# Shaping a nanobody for a streptococcal PqqD family protein

The target was a PqqD family protein from Streptococcus, or possibly one domain of it.

Target sequence: MLEKNPFVTEKYQDNNLFLIYNNKVHILTGIAPFIWESIRNGISREYLLAEILNNYDVKEKKAEKDLEKIIKKLLVLGVLTEK

Starting nanobody: QVQLQESGGGLVQAGGSLRLSCAASGRTISDYFVGWYRQAPGKEREFVATILTSGSTNYADSVKGRFTISRDNAKNTVYLQMNSLKPEDTAVYYCAAVEAREWRVLTEDESDYDYWGQGTQVTVSS

A model of the two together, with the target as the first chain:
């Protein structure tokens, strides 16, 4: 189950989401802000993919690959945790 | 593919100013996220500033309030205005770009950028 790190500060600027954590800034662009906002109550990867497909006109295989890349990066950066 | 060439470096006294240019060719720079990085002798390359296609900017804490990144689409060029320069600003400065059209988590890490210029030397004397 995916959870947001509670010590991350969120700031929106011009439809981009800035995540501030450990004195570093990570900028989410494109569909990435929607992905971050959809992570609630320990959401699963499967449900998150379904939310993307329901809200964006993207091909399922591409969305699945891009979602996994984004999740992996957010986990490595420590802004996202997985229980 | 985009090609990037930095210019405007040189020797300047502490407290002085320089304006670096990153001229792009082969592609329109307005389609890219563009960043400036710098590398001092014996150190890792470090993030300086980023400008997004929206015009939003982000700066390293060490340069906030002193450096300004901007873009001139008509000249296909990104600038770094550096004011109140300090000896610790001495480094080779690089511009870097990545296409804005894909899903992205853009960090301060240089590995997020695909295209790099050759660098321009900035030396700040005390």
């Amino acid at each position: 189950m995916l959870e947001k790190n509670p010590f991350v500060t969120e700031k929106y600027q011009d439809n981009n989401l800035f995540l501030i954590y450990n004195n570093k800034v990570h900028i989410l662009t494109g569909i990435a802000p929607f992905i971050w906002e959809s992570i609630r109550n320990g959401i699963s990867r499967e449900y998150l993919l379904a939310e993307i497909l329901n809200n964006y006109d993207v091909k399922e295989k591409k969305a699945e690959k891009d979602l996994e890349k984004i999740i992996k990066k957010l986990l490595v950066l420590g802004v996202l945790t997985e229980k | 593919q985009v090609q990037l060439q930095e210019s405007g470096g040189g020797l300047v006294q502490a407290g002085g100013s320089l304006r670096l240019s990153c001229a792009a060719s082969g592609r329109t720079i307005s389609d890219y996220f563009v960043g400036w990085y710098r590398q001092a002798p014996g150190k890792e390359r470090e993030f300086v500033a980023t400008i997004l296609t929206s015009g939003s900017t982000n700066y390293a804490d060490s340069v906030k309030g002193r450096f300004t990144i901007s873009r001139d689409n008509a000249k296909n060029t990104v600038y770094l205005q550096m004011n109140s320069l300090k000896p610790e600003d001495t480094a080779v400065y690089y511009c870097a770009a990545v296409e804005a059209r894909e899903w992205r988590v853009l960090t301060e890490d240089e590995s997020d950028y695909d295209y790099w210029g050759q660098g321009t030397q900035v030396t700040v004397s005390s």

The site combined target strands, including K24 to L28, a loop at T29 and G30, and helical residues such as I31, I70, K73 and L74. The nanobody met it with its three binding loops, chiefly CDR3. Numbering runs sequentially along each chain and follows no antibody scheme.

All structures and binding effects here are a model's informed guesses, and none was measured. A script chose the swaps, making each candidate from the best design so far.

## Candidate 1

Consider T50→S, S54→D and T107→A. In CDR2, T50 had grazed target I27, and S54 target D14 and N16, while T107 in CDR3 had rested on target H26 and L77. Relative to the start, predicted affinity was greatly lowered.

No reliable pose emerged. Alanine may have been too small to replace threonine's packing, but the swaps were not tested separately.

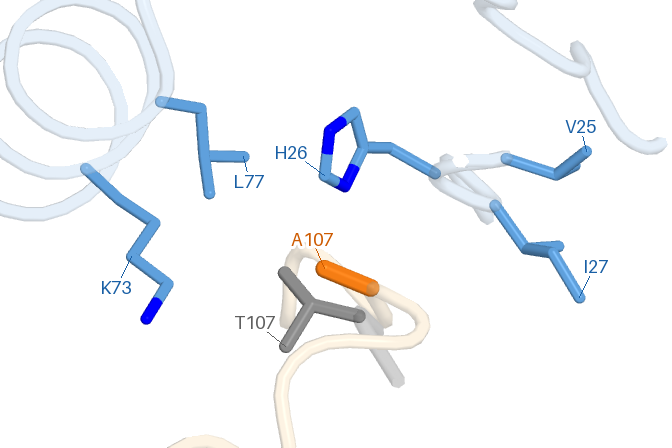
The T107→A swap beside target H26, K73 and L77, with the old side chain gray, the new one orange and target residues blue. Only one of the repeated predictions is pictured each time, with dashes for its possible hydrogen bonds; the discussion ignores those that don't recur across predictions.

## Candidate 2

A100→P changed a CDR3 residue with no steady target contact. Predicted binding went up, and this became the best design so far.

Proline made no steady contact either, but binder E102 now packed against target I31. Because proline restricts the backbone, it may have held the loop in a shape that suited its neighbors.

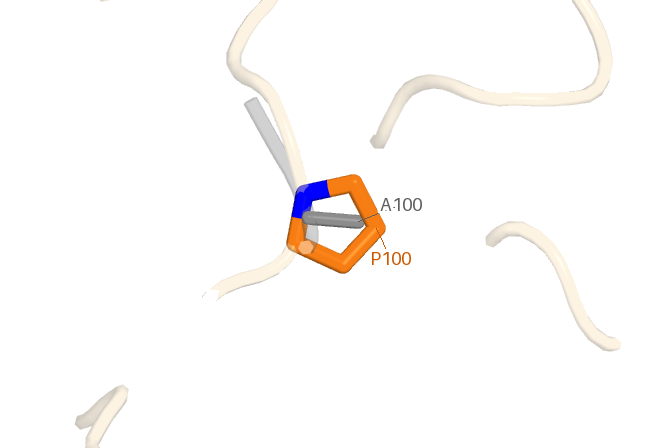
The A100→P swap, with no target residue near enough to draw.

## Candidate 3

F33→W, E102→D and R104→K came together. Binder F33 had leaned on target T29, E102 had packed against target I31 and hydrogen-bonded to it backbone to backbone, and R104 had made a similar bond to target T29. The swaps sharply reduced predicted affinity.

The binder could not be placed with confidence, so contacts offered no explanation. Even swaps that keep a side chain's chemical class can be costly in combination.

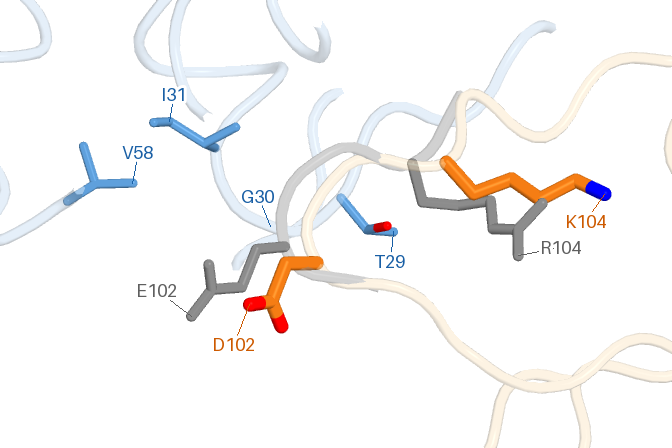
E102→D and R104→K near target T29, G30 and I31.

## Candidate 4

E99→R altered a residue without steady contact, and W103→I replaced a tryptophan nestled among target I31, I35, I52, A63, D66, L67 and I70. In this variant, the modelled interaction was greatly weakened.

There was no dependable pose. Isoleucine cannot cover as much of that largely hydrophobic patch as tryptophan, and this version of the loop apparently could not compensate, although the charge reversal may also have mattered.

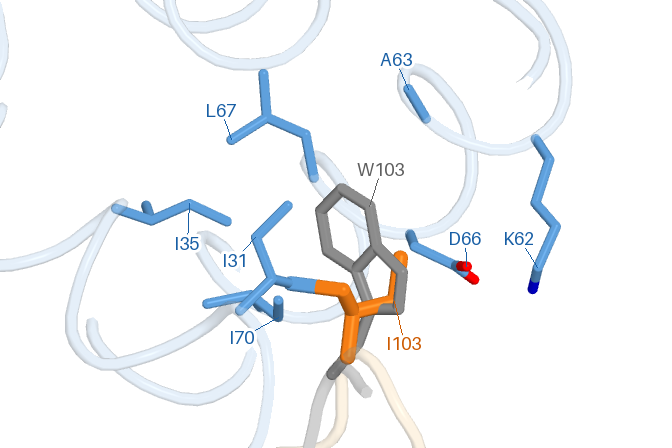
W103→I among target I31, I35, L67 and I70.

## Candidate 5

Consider R101→T, at a position that had only brushed target T29 and G30. Predicted affinity was neither clearly raised nor lowered, and the swap was not kept.

Threonine brushed the same residues, suggesting that arginine's length and positive charge had contributed little.

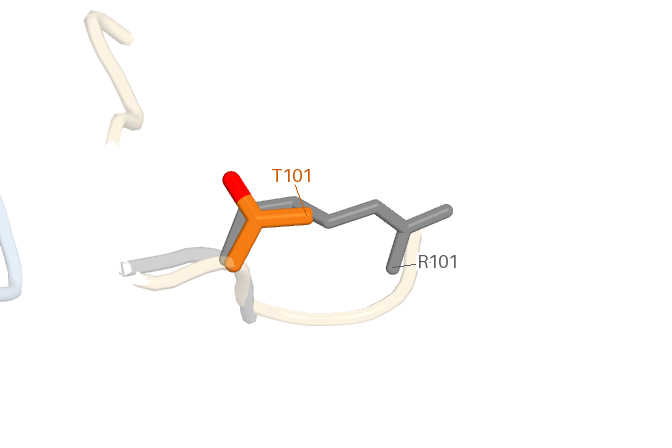
R101→T, with no target residue within drawing distance.

## Candidate 6

R101→S was paired with L106→V. Binder R101 had lightly touched target T29 and G30, and L106 had shared a backbone hydrogen bond with target I27. Computed binding went down against the best design so far.

Valine kept that bond and serine grazed target T29, but packing was lost between binder S56 and target Q13, and between binder E102 and target I31. The swaps may have shifted how the loops sat.

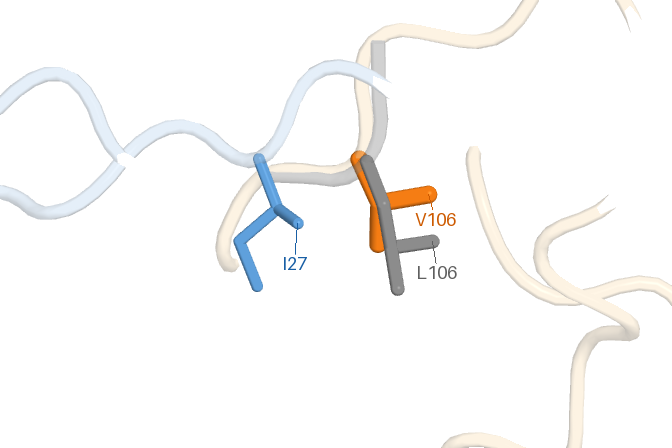
L106→V next to target I27.

## Candidate 7

W103→N, R104→K and V105→I changed consecutive binder residues. W103 had occupied the hydrophobic patch, R104 had bonded to target T29, and V105 had packed against target L28, K73 and L74, with a backbone hydrogen bond to that lysine. The swaps reduced predicted affinity.

Asparagine held only target I31, through packing and a hydrogen bond. Lysine still bonded to target T29, while isoleucine added target I70 but lost the bond to K73. Binder N58 gained target F18, and binder E102 let go of target I31. The lost contacts plausibly outweighed the new ones.

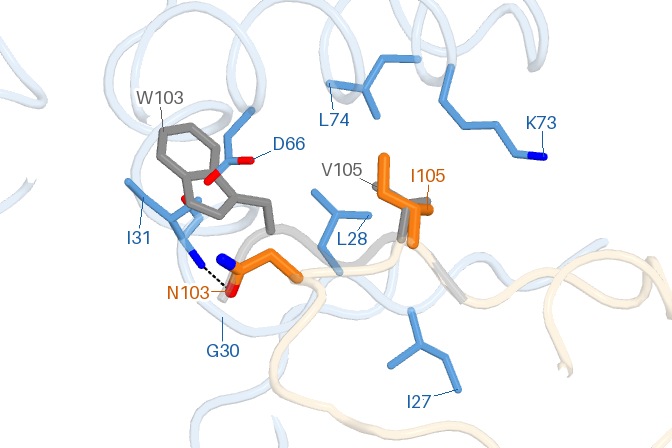
V105→I and W103→N with target L28, I31, K73 and L74.

## Candidate 8

W103→Q alone replaced the ring lying against target I31, L67, I70 and their neighbors. The predicted interaction was severely weakened.

No trustworthy pose was found. Here the loss could be assigned to one swap, probably because a polar amide was a poor substitute for a broad hydrophobic surface.

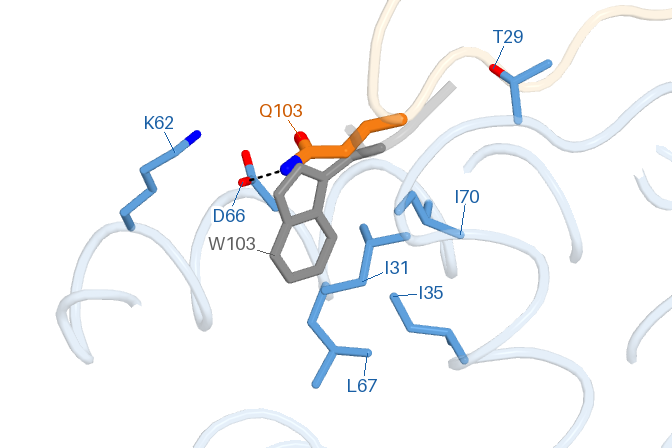
W103→Q amid target I31, I35, L67 and I70.

## Candidate 9

Consider R101→Y with R104→Y. The first arginine had skimmed target T29 and G30, and the second had paired with the T29 backbone. Expected affinity was lowered a great deal.

The binder's placement was uncertain. Bulky rings may have disturbed the backbone pairing, but neither tyrosine was tested alone.

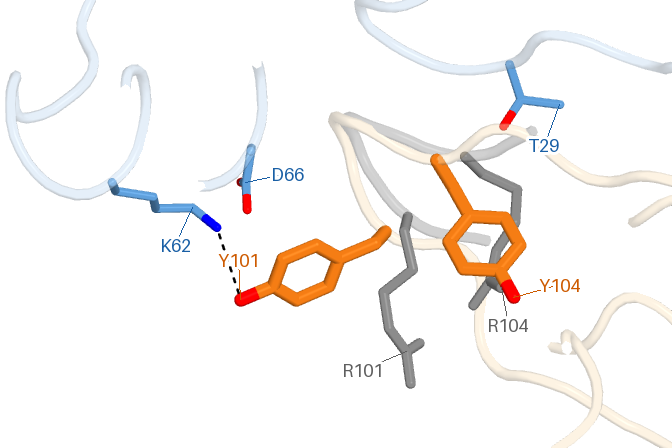
R104→Y and R101→Y near target T29, K62 and D66.

## Candidate 10

This candidate carried S56→A, R101→K and V105→T. Binder S56 had touched target Q13 and hydrogen-bonded to D14, R101 had made only glancing contact, and V105 had sat against target L28, K73 and L74. Predicted binding dropped steeply.

The complex was not confidently modelled. Removing serine's hydroxyl could have cost a hydrogen bond, while threonine would have brought a polar group toward the target's leucines.

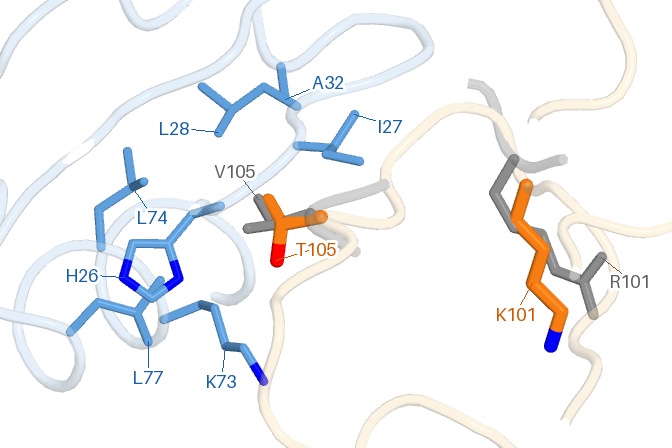
V105→T and R101→K with target L28, K73 and L74.

## Candidate 11

Y32→F changed a CDR1 residue lacking steady contact, and R101→E reversed a charge at the fringe of target T29 and G30. The pair enhanced predicted affinity and joined A100→P in the best design so far.

Phenylalanine still had no steady contact, and glutamate merely grazed target T29, so contacts did not explain the gain. A more negative loop might suit this lysine-bearing site, but either swap could have been responsible.

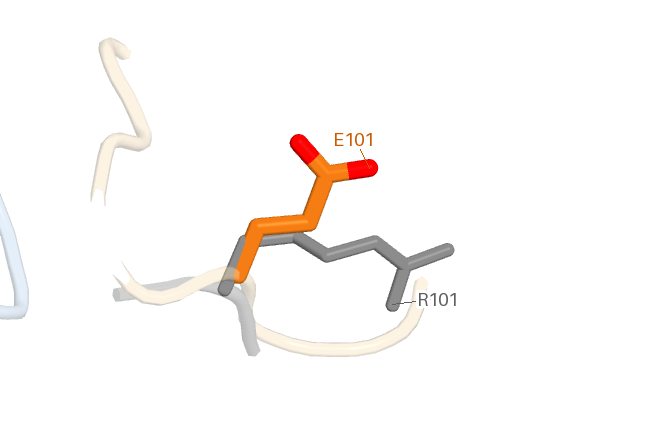
R101→E, with no target residue close enough to show.

## Candidate 12

E99→R, E102→D and W103→I were made together. Binder E99 had lacked steady contact, E102 had held target I31, and W103 had covered the hydrophobic patch. The modelled interaction was strengthened, and all three swaps were carried forward.

The contacts rearranged. Binder R99 had no steady partner, D102 only brushed target K69, and I103 gave up the patch, making a backbone hydrogen bond to target T29. Binder R104 gained packing against target G30 and I70.

Two of these swaps had fared badly in candidate 4. The difference was the presence of binder F32, E101 and D102, some or all of which may have let the loop settle another way.

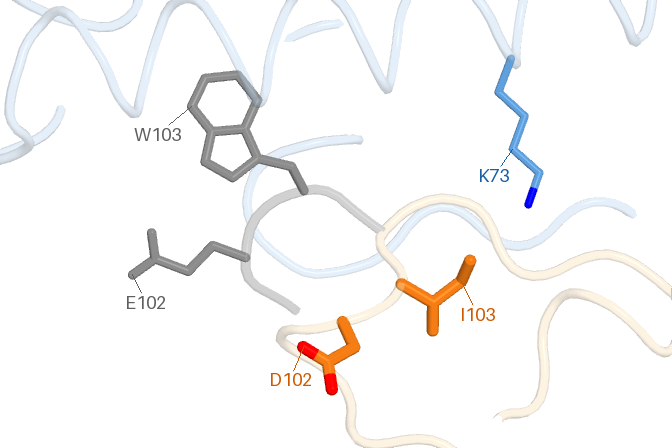
W103→I and E102→D near target K73, with the old binder laid onto the new pose.

## Candidate 13

Consider F33→R, L106→F and D112→N. Binder F33 had rested on target T29, L106 had paired with the backbone of target I27, and D112 had formed a salt bridge with target K73. Predicted affinity fell far below the best design so far.

No convincing pose remained. Neutral asparagine cannot keep a salt bridge, which may explain part of the loss.

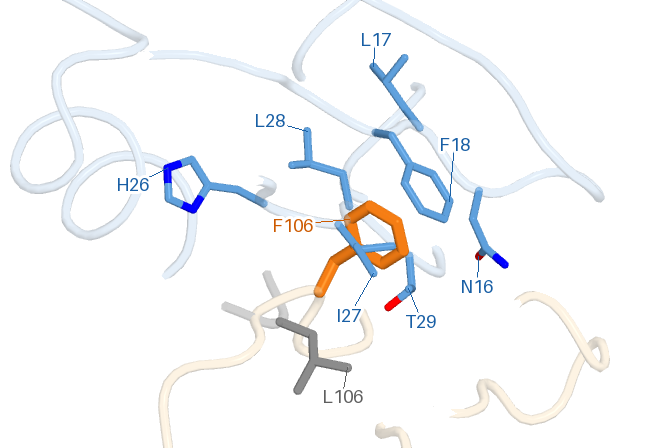
L106→F near target N16, F18 and I27, with the variant laid onto the earlier design's pose.

## Candidate 14

I103→F, R104→S and V105→G altered the middle of CDR3. Binder I103 and R104 had bonded to target T29, the arginine also lying against target G30 and I70, while V105 had contacted target L28, K73 and L74. Computed binding went down sharply.

The pose was unresolved. Serine and glycine would have removed much of the packing surface, and glycine may also have loosened the loop.

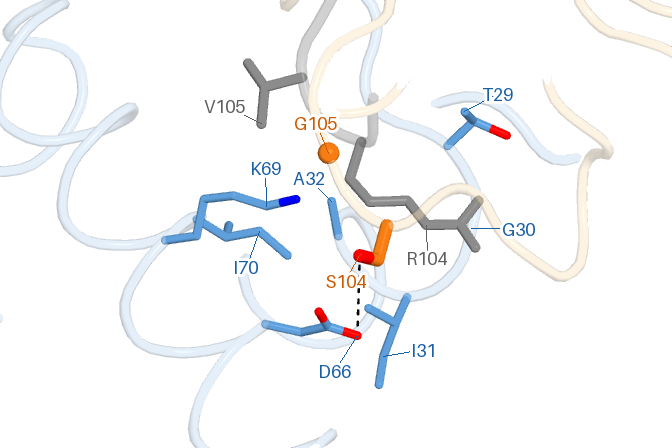
R104→S and V105→G with target T29, G30 and I70.

## Candidate 15

F33→T and I103→D changed two partners of target T29, the first through packing and the second through a backbone hydrogen bond. The swaps strongly reduced expected affinity.

Without a reliable pose, the cause stayed open. Losing the aromatic ring could have hurt, as could adding another acid beside binder E101 and D102.

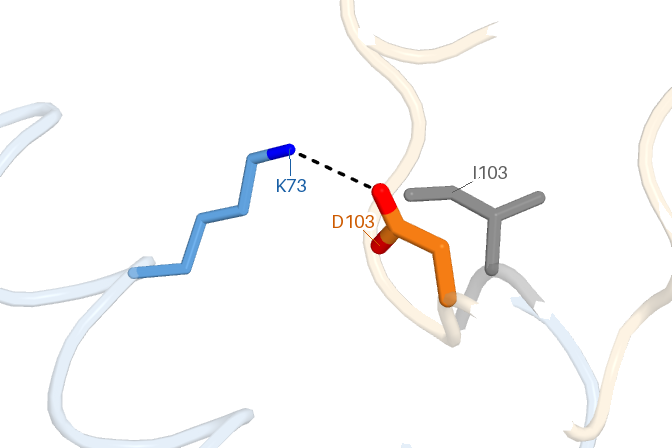
I103→D shown with target K73.

## Candidate 16

I103→Q and V105→Q replaced the isoleucine bonded to target T29 and the valine seated on target L28, K73 and L74. In this variant, the predicted interaction was much weakened.

No clear binding arrangement appeared. Glutamine is longer and more polar than valine, and probably suited the target's leucines poorly, though its partner swap may have contributed.

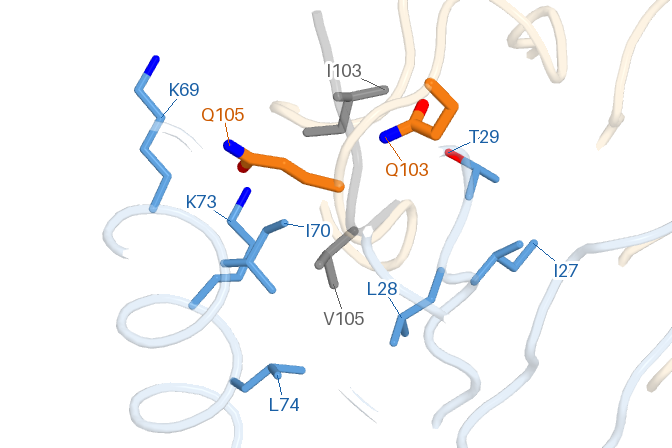
V105→Q and I103→Q near target L28, T29, K73 and L74.

## Candidate 17

Consider V105→E and T107→K. Valine had packed against target L28, K73 and L74, and threonine against target H26 and L77. Predicted affinity was greatly lowered.

The binder found no assured position. Although target K73 offered an opposite charge, burying glutamate beside leucines would probably be costly, and the new lysine may have been repelled by those of the target.

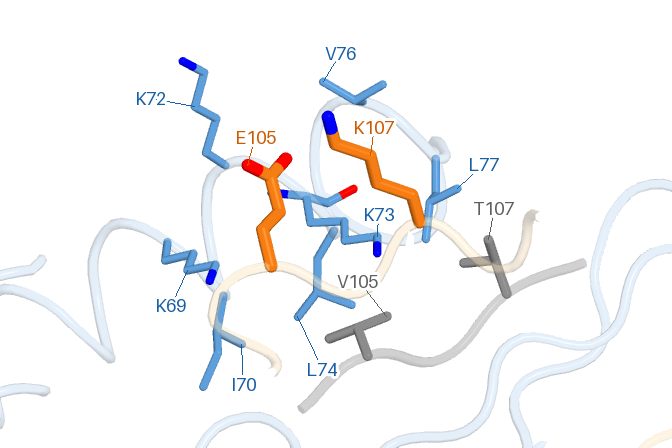
V105→E and T107→K near target K73, L74 and L77, with the variant laid onto the earlier design's pose.

## What the target wanted from a binder

Candidate 12 was the best overall, carrying Y32→F, E99→R, A100→P, R101→E, E102→D and W103→I. It was predicted to bind far better than the start, with a confidently modelled interface.

Final nanobody: QVQLQESGGGLVQAGGSLRLSCAASGRTISDFFVGWYRQAPGKEREFVATILTSGSTNYADSVKGRFTISRDNAKNTVYLQMNSLKPEDTAVYYCAAVRPEDIRVLTEDESDYDYWGQGTQVTVSS

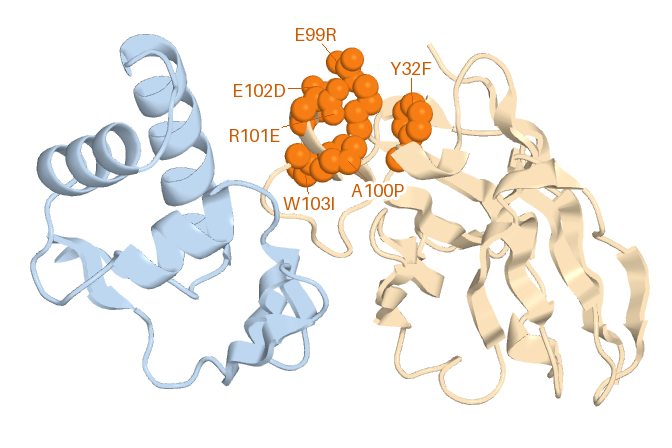
The whole final complex, with the target pale blue, the binder pale orange and side chains that differ from the start as orange spheres.

The predictions favored a CDR3 whose backbone hydrogen-bonded to the target, through binder positions 103 and 104 to target T29 and through 106 to target I27. Around these bonds, they favored compact, hydrophobic V105 against target L28 and L74, the long R104 side chain against target G30 and I70, and T107 against target H26 and L77. Acidic binder residues E108 and D112 formed salt bridges with target K24 and K73, respectively.

The other loops supplied aromatic F33 on target T29, L52 on target N16 and I27, small polar S54 and S56 by target D14, and N58 on target V25. None of these side chains was tested alone, so their individual importance remains inferred.

The predictions argued against polar residues at binder position 103 and, from combined swaps, against polar residues or glycine at 105 and replacements of F33 or R104. Position 103 accepted tryptophan or, with suitable neighbors, isoleucine. The favored swaps mostly lay at positions with little direct contact, where they may have tuned loop shape and charge while preserving the backbone pairing with target I27 and T29.